The binder covers a mostly helical patch near the C-terminus of its target, a putative tellurite resistance protein B-like protein from Celerinatantimonas. The patch is a short hydrophobic strip bordered by polar and charged side chains, and the 72-residue minibinder lays two helices against it.

Target sequence: MLETLQQFIRDAFGSDEQQSQSPEEQLRLATAALLIQVSGADANESGEEQSVIYHQLSQLLSLTREESRALYIQAQKATEKSVSVYEFTHLVKELEYEKRYKMILALWQVAYADNNLDPHEEALIRKIADLVYLDHSDYIRAKLSAQPND

Starting binder: DFRRRAREGREVLQQLAMEAIEYRRRSIEARRSGDPAYLELLRKYNETEAKLRRAERALDRFIRDYEEAQAQ

The two are predicted to dock like this:
Amino acid sequence: MLETLQQFIRDAFGSDEQQSQSPEEQLRLATAALLIQVSGADANESGEEQSVIYHQLSQLLSLTREESRALYIQAQKATEKSVSVYEFTHLVKELEYEKRYKMILALWQVAYADNNLDPHEEALIRKIADLVYLDHSDYIRAKLSAQPND
Amino acid sequence: DFRRRAREGREVLQQLAMEAIEYRRRSIEARRSGDPAYLELLRKYNETEAKLRRAERALDRFIRDYEEAQAQ
Repeated sequence: MLETLQQFIRDAFGSDEQQSQSPEEQLRLATAALLIQVSGADANESGEEQSVIYHQLSQLLSLTREESRALYIQAQKATEKSVSVYEFTHLVKELEYEKRYKMILALWQVAYADNNLDPHEEALIRKIADLVYLDHSDYIRAKLSAQPND
Repeated sequence: DFRRRAREGREVLQQLAMEAIEYRRRSIEARRSGDPAYLELLRKYNETEAKLRRAERALDRFIRDYEEAQAQ
């Protein structure tokens, strides 16, 4: 696990990054990468989804908007090199349960950013929730909380 | 009418989710205090979770059937 995350960091930042990133920095990057993966962060990501991702990073990680934007750019590079969410979920699953719930809620809020849920995004969020050991009742509670009102 | 029924279905899901969460919480508390009721609370949690999954599938099916009918 740590070796896989270190490879991920090297791929995102180059082999000569000064000092290993702290566990907190690795978690920040993993958090941002998961949000981007759910948004379907291809070249046509909507401005609404980007704005939601910046907001979620600010709330989850206590970052300024400028810090959230910088982290987003770093995480985009990282997601270009990863084909699996497993590298990111291994860090998230070690969080307190409430923080894992907040992560899943943030994923749903990104998925609903354009008021339209893509089945691929839903399937991915369900997979992530399973990988971080969130109970299905909380997965549903988070989904319902994120849905647009009528 | 579709929107009303979908909203009602989501309310059922929310109620079942909150019930399951409460049974889980009570089961953990009872186990920590050595209260033998924890086994019955855990059974109620599992039963409520099963109801939640069935209700989720029923709502998904209801929405899917409506969307298919609209596409005709």

On the target, D135, H136 and S137 lead into the hydrophobic I140 and L144, with R126, D138 and R141 nearby. The binder meets them with R10, A17, I21 and R24 from helix 1, and E49, L52, R53 and E56 from helix 2.

Every structure and binding verdict here comes from a prediction of the interface, not from measurement. Each mutant is built on and compared with the parent sequence, meaning the best binder so far.

## Mutant 1: R24K

Binder R24, on helix 1, rests against target D135, forms salt bridges with D135 and D138, and hydrogen-bonds to S137. The predicted grip of the R24K mutant on the target tightens, and it becomes the parent sequence. K24 keeps only the D135 salt bridge, while binder L52 gains contact with target H136. The smaller cation may let helix 2 settle closer.

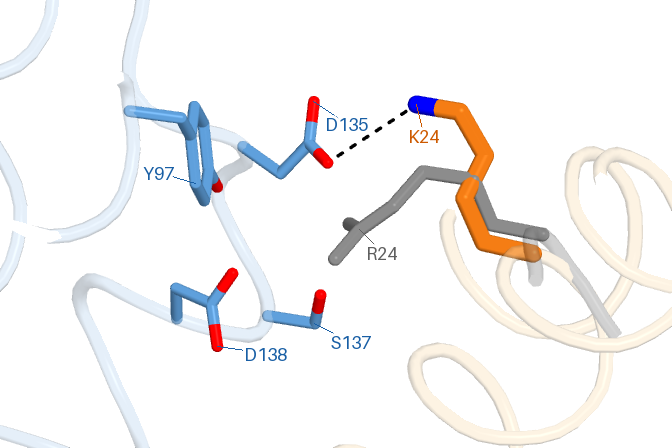
R24K with the old side chain in gray, the new in orange, and target Y97, D135, S137 and D138 in blue. The close-ups each come from a single predicted structure, whose polar contacts are dashed; the text follows the consensus of the predictions, so the two can differ.

## Mutant 2: R10Y

Binder R10, on helix 1, lies against target L144. Adding R10Y is expected to make binding far weaker, so R10 stays. The mutant has no reliable placement on the target. A rigid, uncharged ring may be a poor substitute for arginine's flexible stem and charged tip.

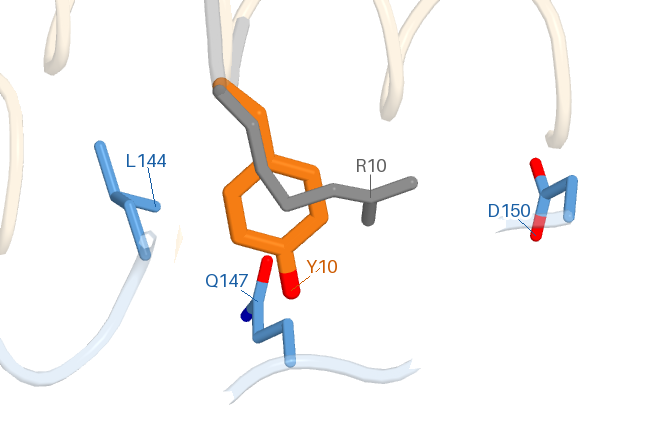
R10Y beside target L144, Q147 and D150.

## Mutant 3: R7K

Binder R7, on helix 1, only grazes target D150. With R7K in place, the binder roughly matches the parent sequence in predicted binding, and the mutation is not kept. K7 grazes D150 too, so either cation seems adequate at this edge.

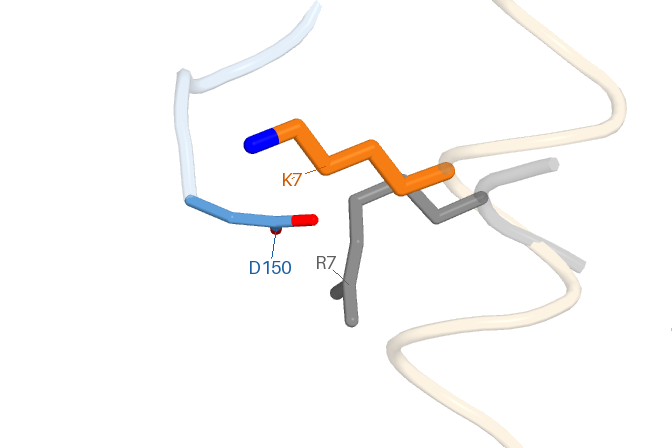
R7K beside target D150.

## Mutant 4: A58R, D60L, E67R

Binder A58, D60 and E67 lie on helix 2, none in lasting contact with the target. With A58R, D60L and E67R introduced, the computed affinity rises, and all three enter the parent sequence. R58 still makes no stable contact, L60 brushes target E122 and K143, and R67 brushes target L117 and P119. Such light contacts explain little. Removing two acids may ease repulsion from target E122, but no single mutation can be credited.

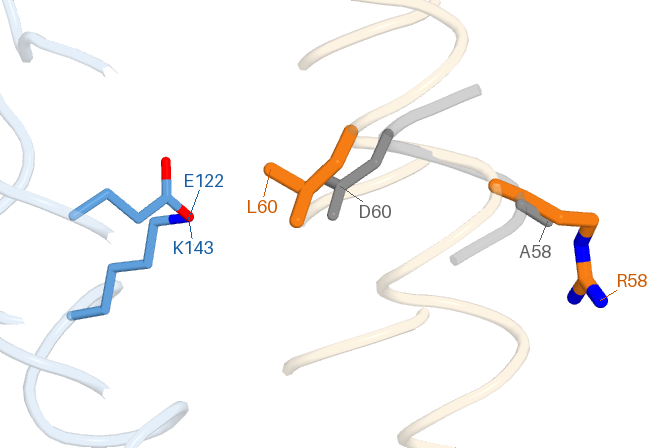
D60L and A58R with target E122 and K143.

## Mutant 5: Y45F

Binder Y45, on helix 2, just reaches target D135. The Y45F mutant's affinity is estimated to be higher than that of the parent sequence, and the mutation is carried forward. F45 now sits against D135, perhaps because the ring fits more closely without its hydroxyl. Binder K24 loses some packing with D135 but keeps the salt bridge, and binder E49 now lies near that same acid.

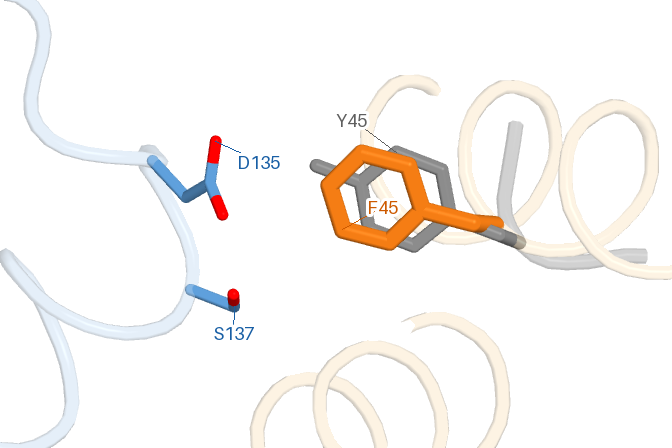
Y45F beside target D135 and S137.

## Mutant 6: Q14L, K24R, E49H

Binder Q14 leans on target L144, and binder K24 pairs with target D135. Binder E49 hydrogen-bonds to the backbone of target H136 and S137 and to the S137 side chain. The modelled grip of the Q14L, K24R, E49H mutant loosens sharply, and it is dropped.

L14 still meets L144, and R24 keeps the salt bridge while contacting target Y97 and D135. H49 lies against D135, H136 and S137 and keeps the bonds to S137, but loses the one to the H136 backbone. That loss may contribute, as may undoing the earlier R24K gain.

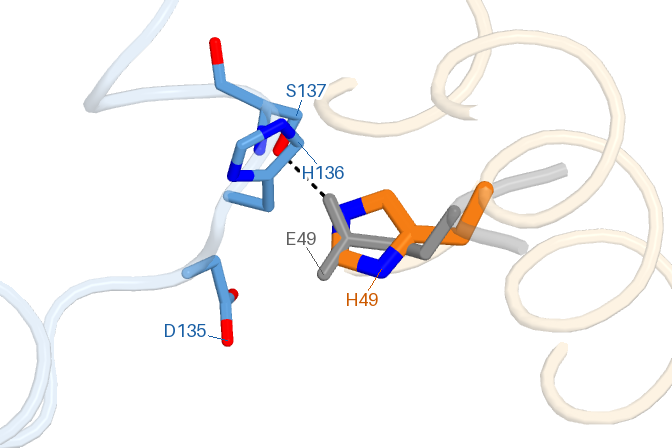
E49H beside target D135, H136 and S137.

## Mutant 7: Q14M, A20L, E56N

On helix 1, Q14 contacts target L144 and A20 skims target S137. On helix 2, E56 forms a salt bridge with target R126, hydrogen-bonds to H136 and rests on I140. Adding Q14M, A20L and E56N is predicted to make binding much weaker, so none is kept. No dependable pose emerges. Asparagine cannot supply the salt bridge and leucine may crowd S137, but the effects are not separable.

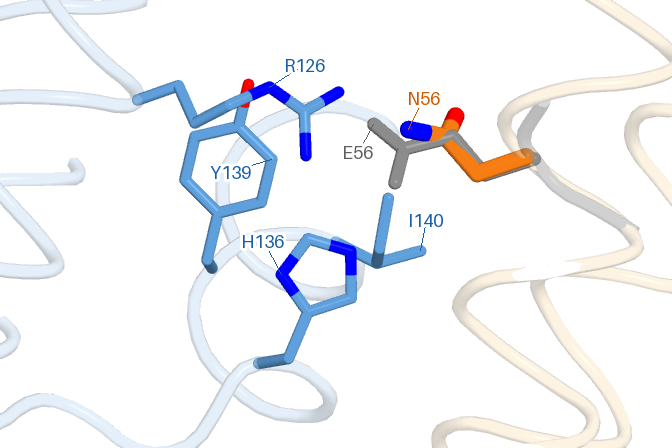
E56N laid onto the parent's pose, with target R126, H136, Y139 and I140.

## Mutant 8: L52Y, R53A, E56D

On helix 2, L52 nestles against target H136, S137 and I140, R53 lies along H136, and E56 pairs with target R126. With L52Y, R53A and E56D in place, the binder falls far short of the parent sequence in predicted binding and is set aside. Its position on the target is uncertain. Extra bulk at 52, lost packing at 53 and a shorter acid at 56 are all plausible causes.

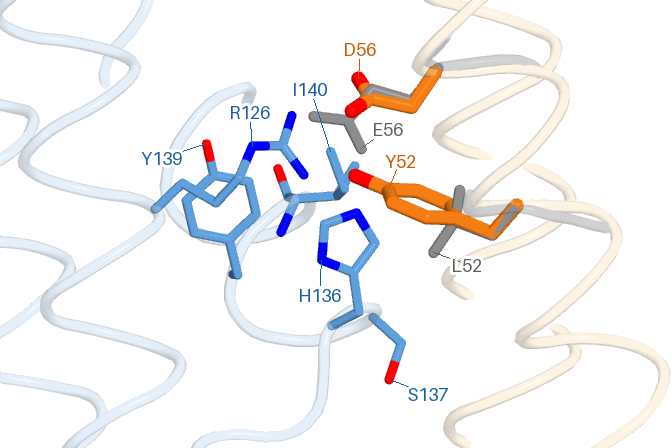
E56D and L52Y laid onto the parent's pose, with target R126, H136, S137 and I140.

## Mutant 9: R53E

Binder R53 contacts target H136 while sitting near the similarly charged target R126. With R53E introduced, the computed affinity falls steeply, so R53 stays. E53 does form a salt bridge with R126, but the H136 contact disappears. That packing may be worth more than the new charge pair, and a further acid between binder E49 and E56 may also be unfavorable.

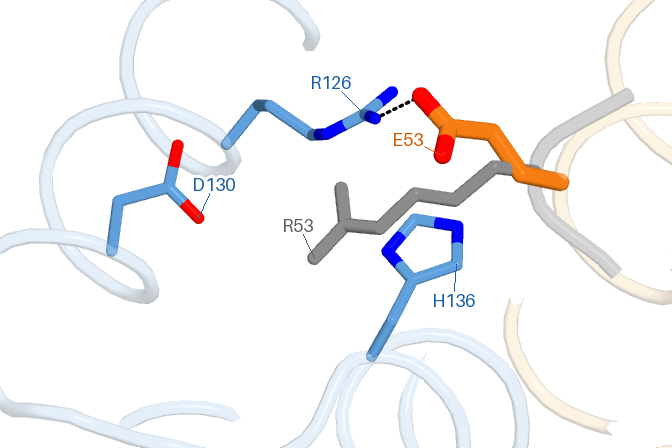
R53E beside target R126, D130 and H136.

## Mutant 10: L52Y

Binder L52 sits mid-interface, touching target H136, S137 and I140. The L52Y mutant's affinity is estimated to be far lower than that of the parent sequence, and leucine is retained. The binder adopts a different pose, with Y52 against target V83. The original site probably has no room for the larger ring.

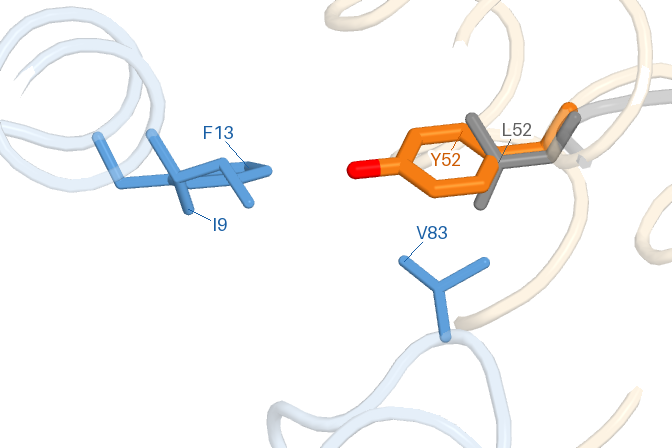
L52Y with the parent binder laid onto the mutant's pose, showing target I9, F13 and V83.

## Mutant 11: F45M

Binder F45 holds its ring against target D135. The predicted grip of the F45M mutant loosens, and F45 remains. M45 only skims D135, and binder E49 loses both its packing and its backbone hydrogen bond with target H136. The flat ring may brace this end of helix 2 better than a flexible chain does.

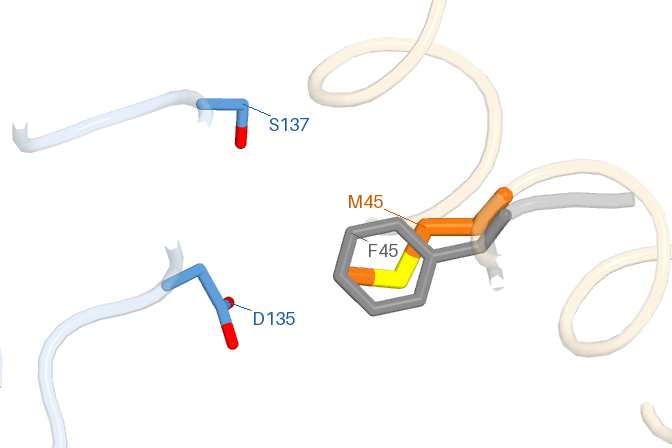
F45M beside target D135 and S137.

## Mutant 12: R3G

Binder R3, at the start of helix 1, has no persistent target contact. Adding R3G is expected to make binding little different, and the parent sequence stands. G3 makes no stable contact either. Glycine tends to weaken helices, but probably costs little this near the terminus.

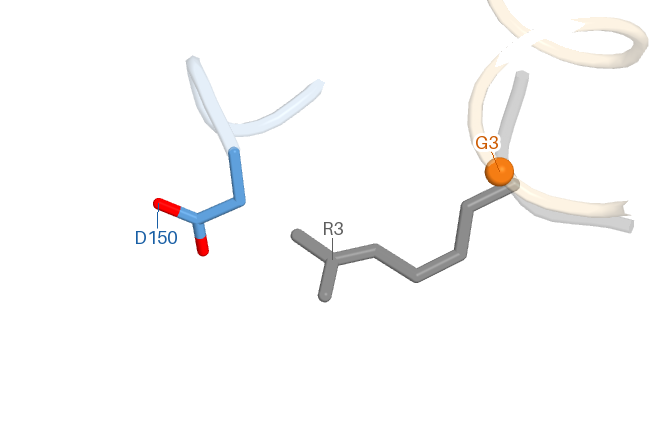
R3G with target D150.

## Mutant 13: Q14R, E49L, L52S

Binder Q14 touches target L144, while binder E49 and L52 both engage target H136 and S137, with L52 also reaching I140. With Q14R, E49L and L52S in place, the binder is predicted to underperform the parent sequence by a wide margin and is discarded. It cannot be placed with confidence. Leucine cannot reproduce glutamate's hydrogen bonds and serine offers little hydrophobic surface, so either could contribute.

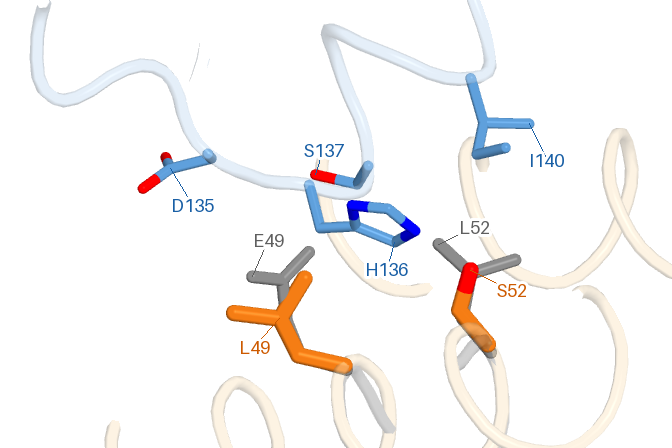
E49L and L52S laid onto the parent's pose, with target D135, H136, S137 and I140.

## Mutant 14: R53S, E56F, L60K

Along helix 2, R53 lies on target H136, E56 engages R126, H136 and I140, and L60 lightly meets E122 and K143. With R53S, E56F and L60K introduced, the modelled affinity drops a long way, and the parent sequence is unchanged. There is no trustworthy pose to inspect. Replacing two partners of H136, including the acid that pairs with R126, is a likely cost.

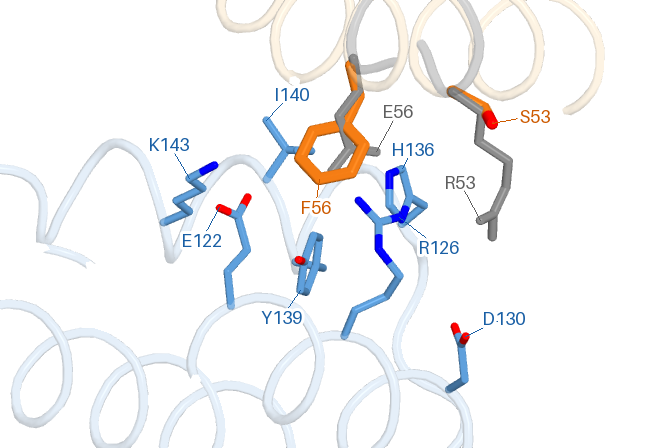
E56F and R53S laid onto the parent's pose, with target E122, R126, H136 and I140.

## Mutant 15: Q14K, F45L, L52K

Binder Q14 and F45 rest on target L144 and D135 respectively, with binder L52 covering H136, S137 and I140 in between. The affinity of the Q14K, F45L, L52K mutant is estimated to be far below that of the parent sequence, so it is not kept. Its binding mode is unresolved. Burying a charge at 52 could be expensive, and losing the ring at 45 may add to the cost.

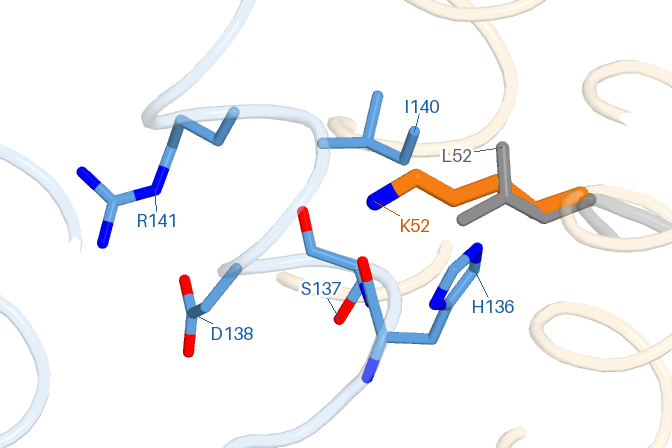
L52K laid onto the parent's pose, with target H136, S137, D138, I140 and R141.

## Mutant 16: A17S, E49L, L52Q

Binder A17, on helix 1, joins E49 and L52 of helix 2 in surrounding target S137. The computed grip of the A17S, E49L, L52Q mutant loosens greatly, and it is dropped. No convincing pose is found. Two nonpolar contacts turn polar while the hydrogen-bonding partner turns nonpolar, which probably mismatches the surroundings of S137.

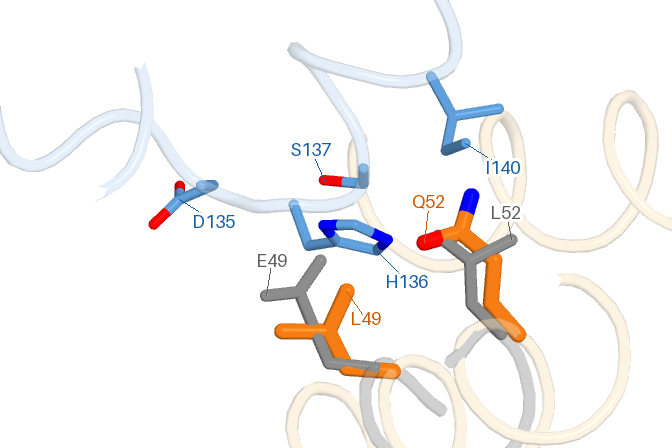
E49L and L52Q laid onto the parent's pose, with target D135, H136, S137 and I140.

## Mutant 17: R67N

Binder R67, near the end of helix 2, has no lasting target contact in the current parent sequence. Adding R67N should leave predicted binding about the same, and R67 is retained. N67 is equally detached, which suggests that the gain in mutant 4 does not depend on arginine here.

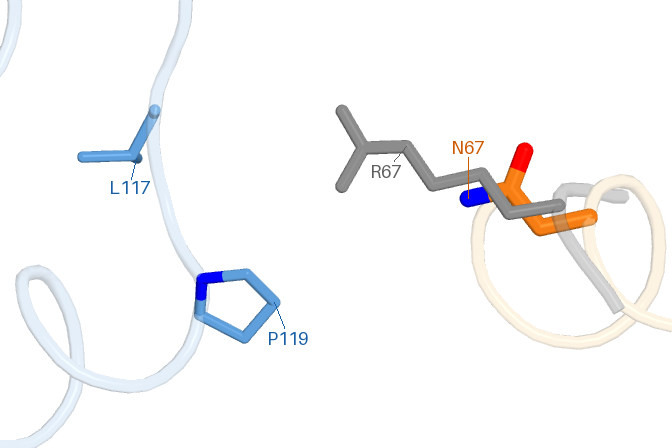
R67N with target L117 and P119.

## Mutant 18: R10K, I21Y, E56T

Binder R10 lies on target L144 and now also forms a salt bridge with D150. Binder I21 contacts target S137 and R141, and binder E56 pairs with target R126. With R10K, I21Y and E56T in place, the binder trails far behind the parent sequence in modelled binding and is set aside. Its contacts cannot be read reliably. Tyrosine may crowd S137, and the short, neutral threonine cannot replace the salt bridge to R126.

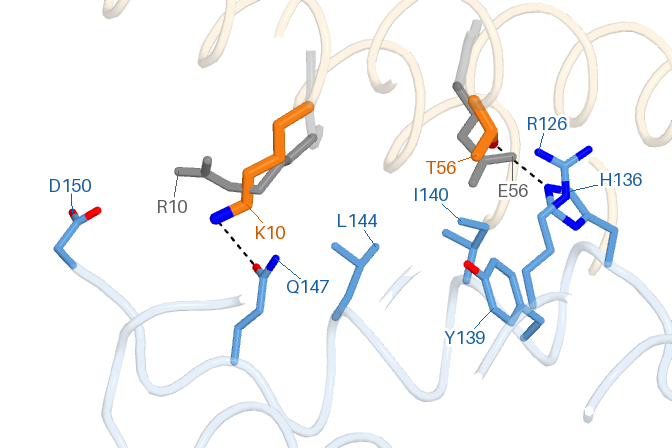
E56T and R10K with target R126, H136, I140, L144 and D150.

## Mutant 19: E49L, E56F, L60V

Binder E49 and E56 supply helix 2's polar bonds to target R126, H136 and S137, while binder L60 grazes target E122 and K143. With E49L, E56F and L60V introduced, the predicted affinity falls heavily, and none is kept. No credible complex results. Hydrophobic bulk apparently does not make up for the two carboxylates, though their individual shares are unknown.

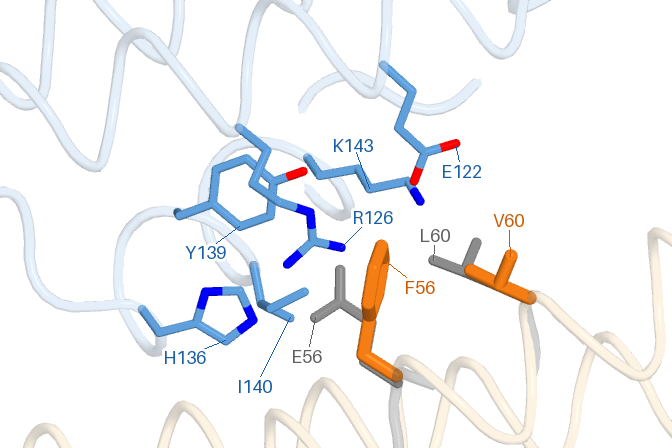
E56F and L60V laid onto the parent's pose, with target E122, R126, H136, I140 and K143.

## The final design

The best design overall is mutant 5, which carries R24K, Y45F, A58R, D60L and E67R. It is predicted to bind far better than the starting binder, and its interface is modelled with confidence.

Final binder: DFRRRAREGREVLQQLAMEAIEYKRRSIEARRSGDPAYLELLRKFNETEAKLRRAERRLLRFIRDYREAQAQ

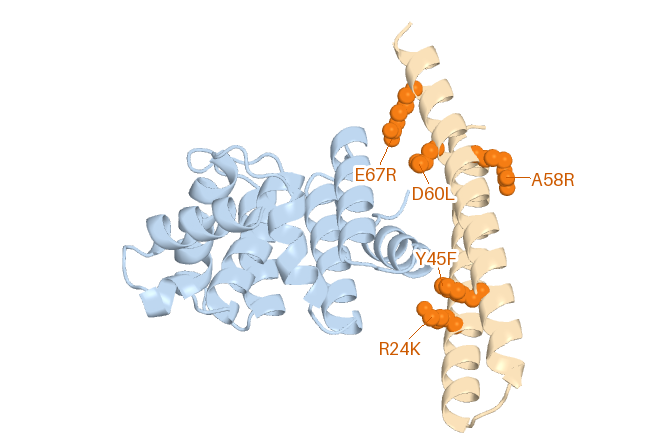
The whole final complex, with the target in pale blue, the binder in pale orange and the side chains that differ from the start as orange spheres.

## What this target wants

The predictions favor a close fit around target H136, S137 and I140, supplied mainly by binder helix 2. They favor leucine at 52 to touch all three, and arginine at 53 to lie along H136 despite the nearby target R126. Glutamate at 49 bonds to the target backbone and S137, while glutamate at 56 links R126 and H136. Both glutamates are replaced only alongside other mutations, so their importance is inferred.

Near target D135, the predictions prefer phenylalanine to tyrosine or methionine at binder position 45, and lysine to arginine at 24. On helix 1, the favored design keeps nonpolar A17 and I21 against target S137, and the long side chains of R10 and Q14 over target L144, with R10 also reaching D150. The less acidic combination of binder R58, L60 and R67 helps as a group, while positions 3, 7 and 67 tolerate the single mutations tried.

The predictions disfavor tyrosine at binder positions 10 or 52, charge reversal at 53, and every tested combination that replaces E49, L52 or E56. The predicted gains come from adjusting the edges of the interface while leaving its center intact.